Side-chain changes in a minibinder against a bacterial aromatic ring hydroxylase

A proline set in a helix is the landmark of this site on the target, a bacterial aromatic ring hydroxylase. Its ring and the neighbouring leucines offer a nonpolar surface, which gives way to polar and positively charged side chains further along.

Target sequence: MTTGTITDERVREALRTVKDPELNLNIIDLGLVYDVEVEDGNVHIAMTLTSPGCPAGPLILNDIHKTLRPLEGVKDVDVEIVWEPYWTPEKIDPKVRAMLGF

The starting binder has 92 residues: PRKISESEAERVVETLKREFPDAEIEIEEYKDVIIVELLKGGKLVSVVIDKEEGWMIVAGDYKPKALFDLDYKPFEEALRELIEFVRELLSQ

The two are predicted to dock like this:
Amino acid sequence: MTTGTITDERVREALRTVKDPELNLNIIDLGLVYDVEVEDGNVHIAMTLTSPGCPAGPLILNDIHKTLRPLEGVKDVDVEIVWEPYWTPEKIDPKVRAMLGF
Amino acid sequence: PRKISESEAERVVETLKREFPDAEIEIEEYKDVIIVELLKGGKLVSVVIDKEEGWMIVAGDYKPKALFDLDYKPFEEALRELIEFVRELLSQ
């Protein structure tokens, strides 16, 4: 274990605690997180929302900051919302999708 | 760690209503978080007030533009800057 060094794997693990309140699933299992990059403690996340008018967007954004900023090794968090590729239910984790009957 | 009081959160909300009377404003509360959404001329600005963490986030069209952390900036200054950010985003 590398104390004081944040990695994309640790960031993704932490993001599993951030849920979309409409679907009550975490944003990693939902397939909303497209990319995580970590450079010298600066975390950049490229992700999408289930729709452009999703009212949960600001809450998810806040939860990401709340989850990641306290982690050892994190200096800054930048979240980029992208609309290509747009999200579809097929991006949901296959095991989770099967459990929900998709 | 500095928290945002109920009275400070109320001031932010009331200031947004007063400064942007021609915007459609929706307010939702989630435990210790207040979300204010302002819609004007097809532009959406979201203000997140996290009372427990002591910060406020301004996002334009769901993209974060500024974070005002009260551990590093006095409330009155943060509020003035937040209002200017919202004004700029709504006027674009």
């Amino acid at each position: 274990m590398t104390t004081g060094t944040i990695t994309d794997e640790r960031v993704r693990e932490a993001l599993r605690t951030v849920k979309d309140p409409e679907l009550n699933l975490n944003i990693i299992d939902l397939g909303l997180v497209y990319d995580v990059e970590v450079e010298d403690g600066n975390v950049h996340i490229a992700m999408t929302l289930t729709s452009p008018g999703c009212p949960a967007g600001p809450l998810i954004l806040n939860d990401i900051h709340k989850t990641l900023r306290p982690l050892e090794g994190v200096k800054d968090v930048d979240v980029e919302i992208v609309w290509e590729p747009y999200w579809t239910p097929e991006k949901i984790d296959p095991k989770v999708r099967a459990m929900l009957g998709f | 760690p500095r928290k945002i009081s109920e009275s400070e959160a109320e001031r932010v909300v009331e200031t947004l209503k007063r400064e942007f009377p021609d915007a459609e404003i929706e307010i939702e509360e989630y435990k210790d978080v207040i979300i204010v959404e302002l819609l004007k001329g097809g532009k959406l600005v979201s203000v997140v007030i996290d009372k427990e963490e002591g910060w406020m986030i301004v996002a334009g069209d769901y993209k974060p533009k500024a974070l005002f952390d009260l551990d590093y900036k006095p409330f009155e200054e943060a509020l003035r800057e937040l209002i200017e950010f919202v004004r700029e985003l709504l006027s674009q």

That proline is the target's Pro58, followed by Leu59 and Leu61, then Asn62, His65, Lys66 and Arg69. The binder faces them mainly with its strands. All structures and outcomes here come from computer prediction, and none from laboratory measurement. Each round alters the baseline, meaning the best design so far, and is judged against it. Changes always refer to binder residues.

Round 1. Binder Trp55, on the fourth strand, hydrogen bonds to the target's Asn62 and lies against its His65, Lys66 and Arg69. What does p.Trp55Leu do? Prediction: The modelled interface deteriorates, and the starting design remains the baseline. The variant cannot be placed reliably on the target, so its contacts are unknown. Leucine has neither the broad ring nor the hydrogen-bond donor of tryptophan, and either loss could matter.

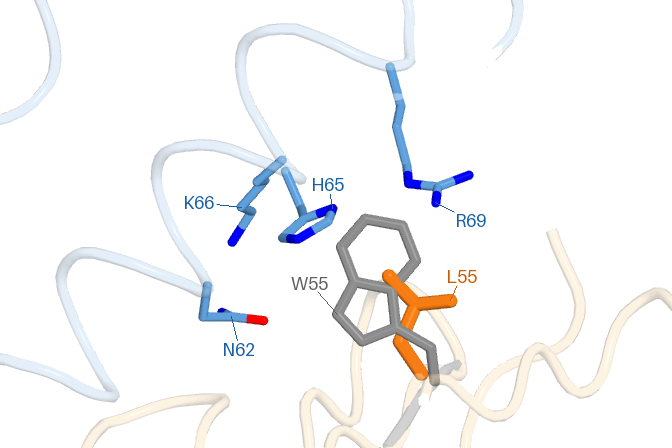
The p.Trp55Leu variant is laid onto the baseline pose, with the old side chain in gray, the new one in orange, and target Asn62, His65, Lys66 and Arg69 in blue. Only one of the repeated predictions is pictured each time, with dashes for its possible hydrogen bonds; the text follows the consensus of the predictions, so the two can differ.

Round 2. Binder Ile35, on the second strand, rests on the target's Pro58 and Leu59, while Trp55 covers the polar stretch. How does p.Ile35Glu + p.Trp55Met fare? Prediction: It scores far below the baseline and is dropped. No dependable binding arrangement emerges. A carboxylate is probably costly to bury against proline and leucine, and methionine cannot donate the tryptophan's hydrogen bond, but the two effects cannot be separated.

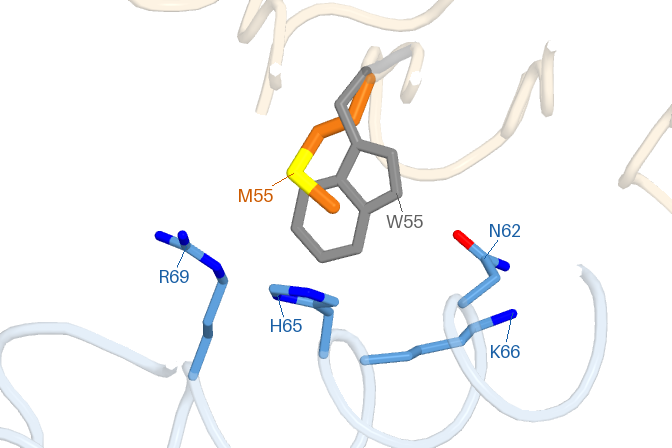
The p.Trp55Met change is overlaid on the baseline pose beside target Asn62, His65, Lys66 and Arg69.

Round 3. On the binder's first strand Tyr30 touches target Leu59, and on its third strand Ser46 touches target Pro58. What follows from p.Tyr30His + p.Ser46His? Prediction: Predicted binding is much stronger, and this becomes the baseline. Each histidine keeps its predecessor's partner, and binder Lys63 gains a contact with target Ile81. A ring at position 46 may cover the proline better than a small serine does, although neither change can be credited alone.

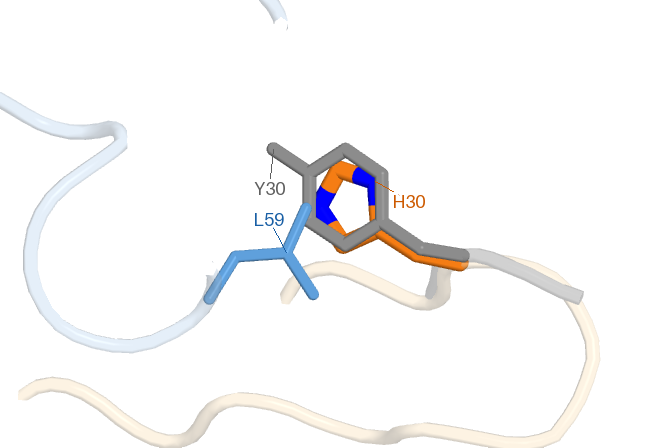
The p.Tyr30His change is shown with target Leu59.

Round 4. Binder Val48, on the third strand, now sits against target Asn62, and binder Leu67, on the fifth, meets target His65 and Arg69. Where does p.Val48His + p.Leu67Ala land? Prediction: It comes out far behind in the prediction and is not kept. The complex is too uncertain for its contacts to be read. Histidine may crowd a space suited to valine, while alanine probably gives up the leucine's reach.

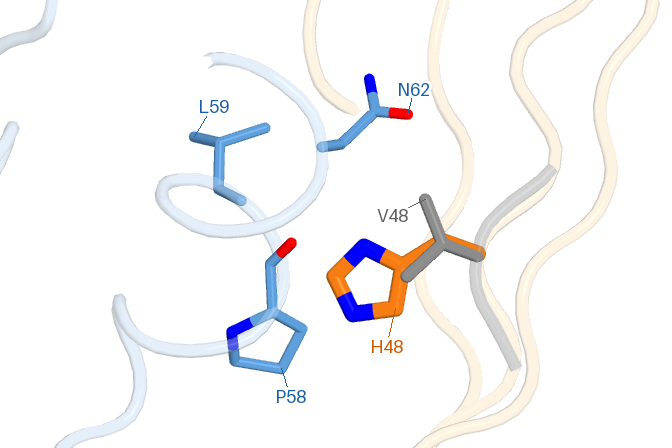
The p.Val48His change is superimposed on the baseline pose near target Pro58, Leu59 and Asn62.

Round 5. Binder Ile57, on the fourth strand, touches target His65. From a binder loop, Tyr62 nestles among the target's Leu49, Pro52, Gly57, Pro58 and Ile81, and hydrogen bonds to the backbone of its Pro52 and Cys54. What is the effect of p.Ile57Ser + p.Tyr62Val? Prediction: The modelled interface deteriorates sharply, so the baseline stands. The variant has no trustworthy placement. Both side chains shrink, and a plausible reading is that valine cannot fill the tyrosine's niche or make its hydrogen bonds, while serine removes further nonpolar surface.

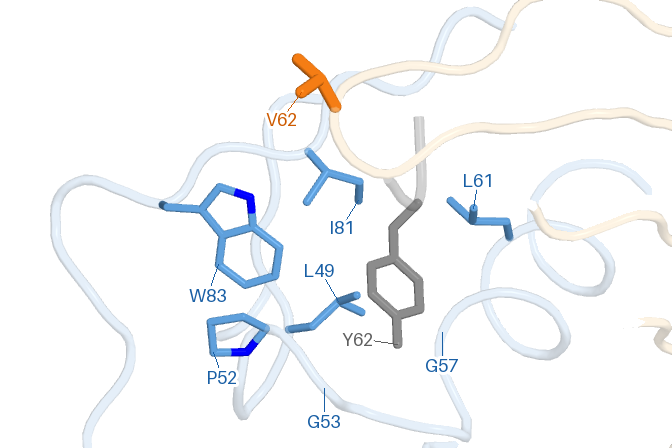
The p.Tyr62Val change is laid onto the baseline pose among target Leu49, Pro52, Gly53, Gly57, Leu61, Ile81 and Trp83.

Round 6. Binder Asp50, on the third strand, touches and hydrogen bonds to target Asn62, and binder Leu67 still meets target His65 and Arg69. How does p.Asp50Arg + p.Leu67Pro compare? Prediction: It is far inferior by the score and is set aside. No reliable contacts can be assigned. Arginine brings positive charge near the target's Lys66, and proline lacks the backbone NH used in strand pairing, so either could be responsible.

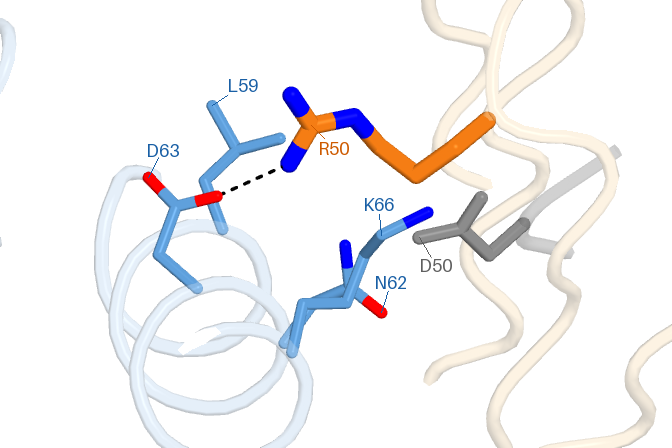
The p.Asp50Arg change appears with target Leu59, Asn62, Asp63 and Lys66.

Round 7. Binder Ile35 lies on target Pro58 and Leu59, and binder Lys63, on the fifth strand, leans on target Ile81. What happens with p.Ile35Trp + p.Lys63Ala? Prediction: Predicted binding is much weaker, and neither change is kept. The binder finds no convincing position on the target. Tryptophan may be too bulky for the isoleucine's place, and shortening the lysine may add to the cost.

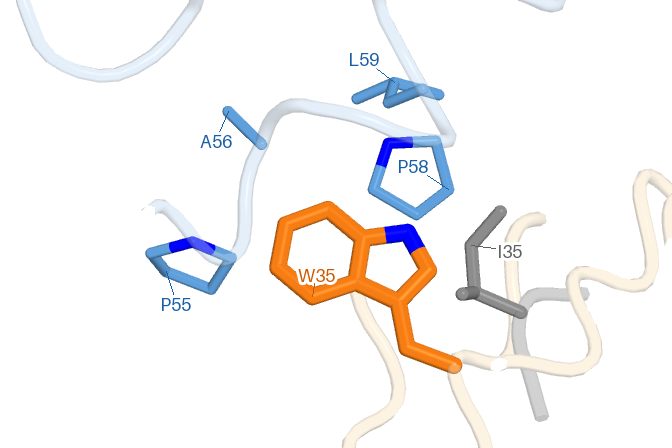
The p.Ile35Trp change is drawn beside target Pro55, Ala56, Pro58 and Leu59.

Round 8. Binder Ile27, on the first strand, has no steady contact with the target, while binder Pro64, on the fifth, touches target Leu61. What comes of p.Ile27Val + p.Pro64Val? Prediction: The modelled interface improves, and both changes enter the baseline. Val27 still has no steady partner, and Val64 meets target His65. Binder Ile57 shifts from target His65 to Asn62, binder Tyr62 picks up target Leu61, and binder Lys63 trades target Ile81 for a salt bridge with target Asp78. Binder Asp50 loses its packing against target Asn62. Valine suits a strand better than proline and may let this part of the sheet settle differently, though a contribution from position 27 cannot be excluded.

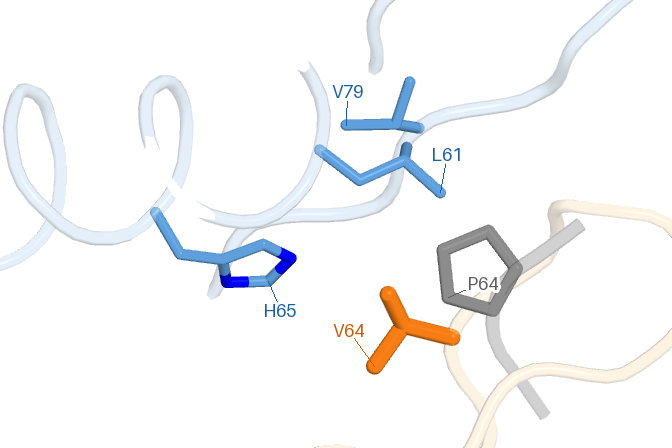
The p.Pro64Val change is shown with target Leu61, His65 and Val79.

Round 9. Binder His30 touches target Leu59, and binder Tyr62 now contacts the target's Leu49, Gly57, Pro58, Leu61, Ile81 and Trp83. How does p.His30Tyr + p.Tyr62Trp perform? Prediction: It scores below the baseline, which is retained. The restored Tyr30 still reaches target Leu59, and Trp62 keeps the tyrosine's partners except target Leu61. The larger ring may fit the niche less well, or the reversal at position 30 may undo part of the gain from round 3.

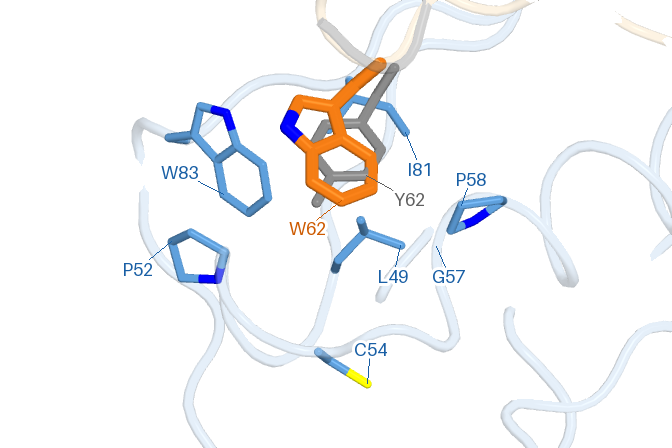
The p.Tyr62Trp change sits among target Leu49, Pro52, Cys54, Gly57, Pro58, Ile81 and Trp83.

Round 10. In the present baseline, binder Trp55 still hydrogen bonds to target Asn62 and spans target His65, Lys66 and Arg69. What does p.Trp55Leu do in this setting? Prediction: Predicted binding is weaker, and the tryptophan stays. Leu55 only grazes target Asn62 and Lys66. Binder Glu53 also loses target Lys66, and binder Tyr62 loses target Trp83. As in round 1, this single change suggests that an aliphatic side chain cannot replace the breadth and hydrogen bond of the indole ring.

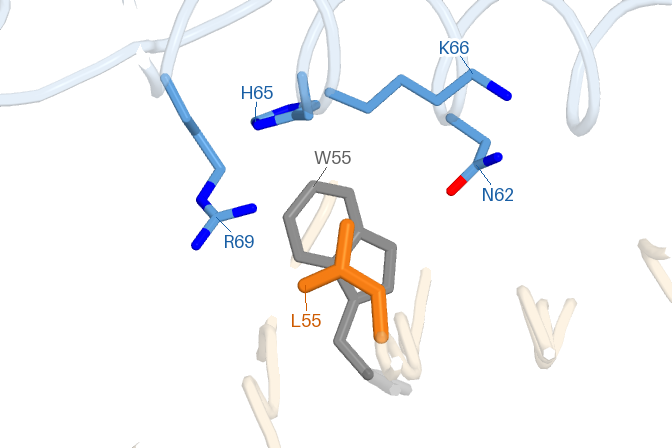
The p.Trp55Leu change is seen against target Asn62, His65, Lys66 and Arg69.

Round 11. Binder Phe85 belongs to the second helix and makes no lasting contact with the target. What is the result of p.Phe85Leu? Prediction: The variant scores about level with the baseline and is not adopted. Leu85 likewise has no steady partner. Binder Asp50 regains packing on target Asn62, binder Ile57 moves from that residue back to target His65, and binder Val64 loses its hold on the same histidine. These shifts apparently cancel or matter little.

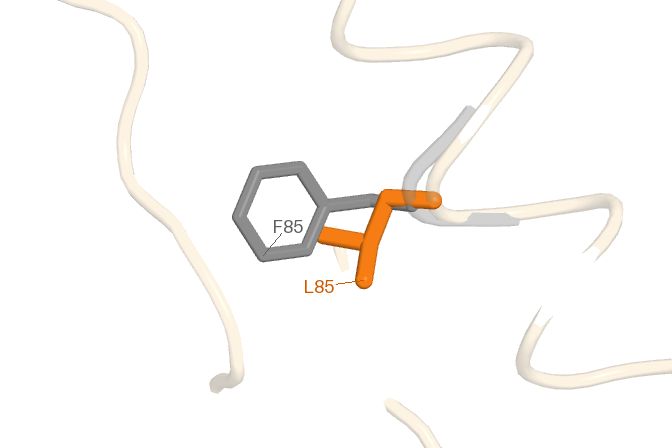
The p.Phe85Leu change is shown with no target residue near enough to draw.

Round 12. Binder His30 rests on target Leu59, and binder Trp55 engages target Asn62, His65, Lys66 and Arg69. Where does p.His30Ser + p.Trp55Phe finish? Prediction: It comes out far behind in the prediction and is discarded. Ser30 still touches target Leu59. Phe55 touches target Asn62 and Lys66, but the hydrogen bond and the contacts with target His65 and Arg69 are gone, and binder Tyr62 parts from target Trp83. An aromatic ring alone seems insufficient at position 55, although the smaller serine may share the blame.

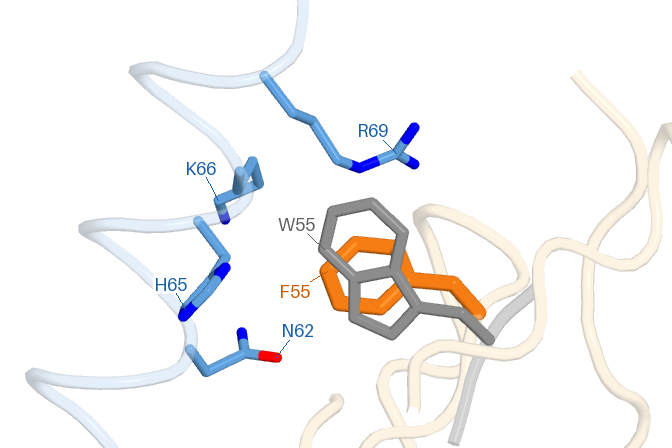
The p.Trp55Phe change appears beside target Asn62, His65, Lys66 and Arg69.

Round 13. Binder Glu28, on the first strand, just brushes target Pro55. What does p.Glu28Phe bring? Prediction: The variant is superior by the score and becomes the baseline. Phe28 now lies properly against target Pro55, with no contacts gained or lost elsewhere. This change stands alone and so earns the credit, probably because a flat aromatic face suits a proline ring better than a charged carboxylate does.

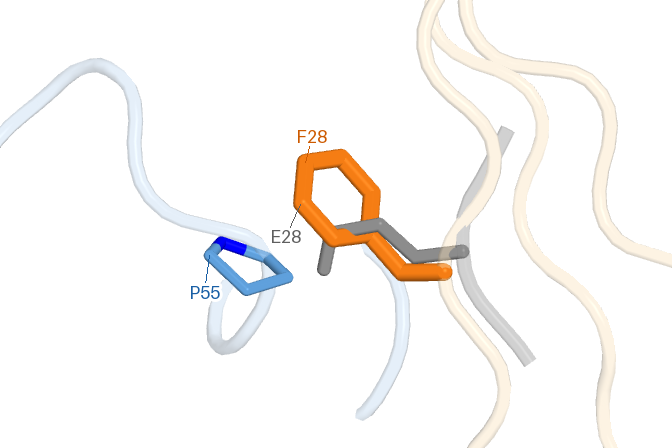
The p.Glu28Phe change is drawn with target Pro55.

Round 14. Binder Glu53, in a loop, lies along target Lys66, and binder Leu67 now touches only target Arg69. How does p.Glu53Asp + p.Leu67Trp turn out? Prediction: The modelled interface deteriorates, leaving the baseline as it is. Asp53 keeps target Lys66 and adds a salt bridge to it, and Trp67 touches target Arg69, but binder Trp55 loses that arginine. The new tryptophan may compete with the existing one at a cost the salt bridge does not repay, though the two changes are not tested separately.

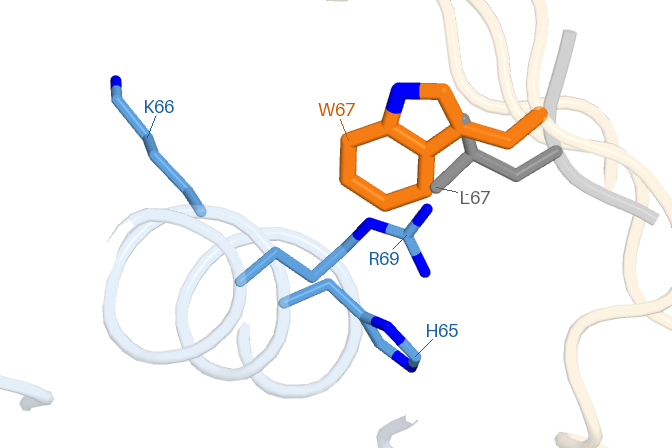
The p.Leu67Trp change is shown near target His65, Lys66 and Arg69.

Round 15. Binder Ile35 continues to rest on target Pro58 and Leu59. What is the effect of p.Ile35Val? Prediction: Predicted binding is essentially unchanged, and the baseline keeps isoleucine. Val35 holds both contacts. A compact, branched, nonpolar side chain seems to be enough here, which fits the poor showing of the pairs containing glutamate or tryptophan at this position.

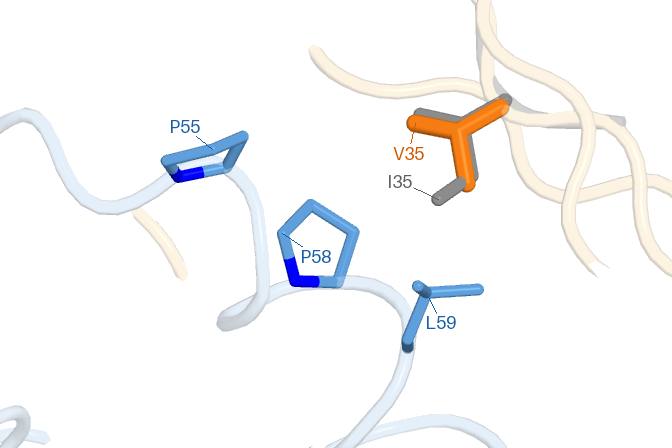
The p.Ile35Val change is seen with target Pro55, Pro58 and Leu59.

Round 16. Binder Ala59, on the fourth strand, has no consistent partner on the target. How does p.Ala59Ile fare? Prediction: It comes out roughly even with the baseline and is not carried forward. Ile59 reaches target Pro58 and Leu61. The contacts do not explain why this added nonpolar packing brings no gain.

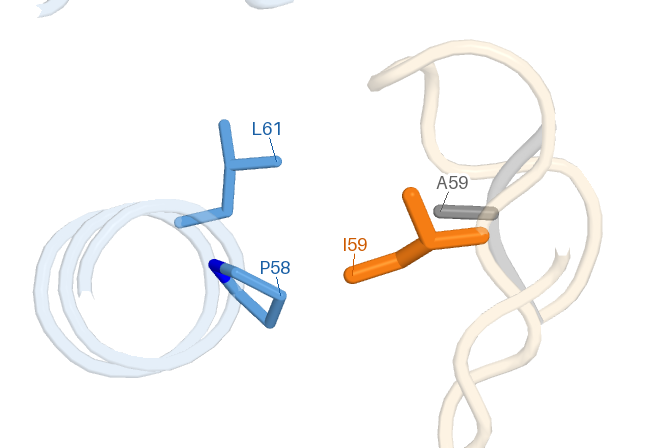
The p.Ala59Ile change is drawn beside target Pro58 and Leu61.

The best design overall is the one from round 13, carrying p.Ile27Val + p.Glu28Phe + p.Tyr30His + p.Ser46His + p.Pro64Val. It scores far above the starting design, and its interface is predicted with confidence.

Final sequence: PRKISESEAERVVETLKREFPDAEIEVFEHKDVIIVELLKGGKLVHVVIDKEEGWMIVAGDYKVKALFDLDYKPFEEALRELIEFVRELLSQ

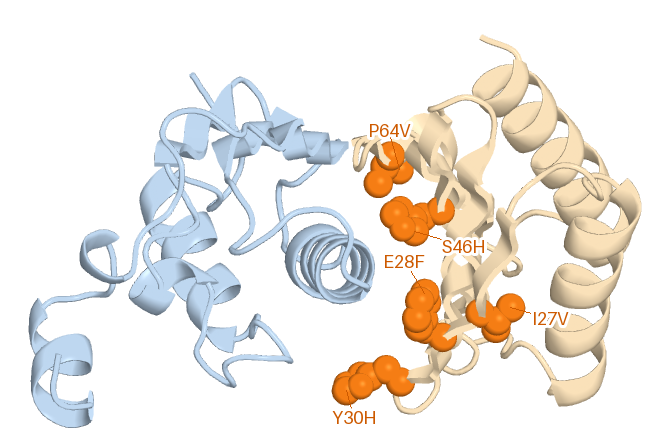
The whole final complex shows the target in pale blue and the binder in pale orange, with side chains that differ from the start as orange spheres.

Over the target's Pro55, Pro58 and Leu59, the predictions favor rings and compact nonpolar side chains on the binder: phenylalanine at 28, isoleucine or valine at 35, and histidines at 30 and 46, which arrive as a pair. In the niche lined by target Leu49, Gly57, Pro58, Leu61, Ile81 and Trp83, they favor keeping binder Tyr62, although its replacements are tested only alongside other changes.

Along the target's polar stretch, the clearest preference is for binder Trp55, which hydrogen bonds to target Asn62 while covering target His65, Lys66 and Arg69. The favored design also sets binder Asp50 against target Asn62 and Lys66, binder Lys63 against target Asp78, binder Val64 against target His65 and binder Leu67 against target Arg69.

The predictions argue most directly against a smaller side chain at binder position 55. On the less certain evidence of paired changes, they also disfavor negative charge or great bulk at 35, histidine at 48, positive charge at 50, smaller residues at 57, 62 and 63, and alanine, proline or tryptophan at 67.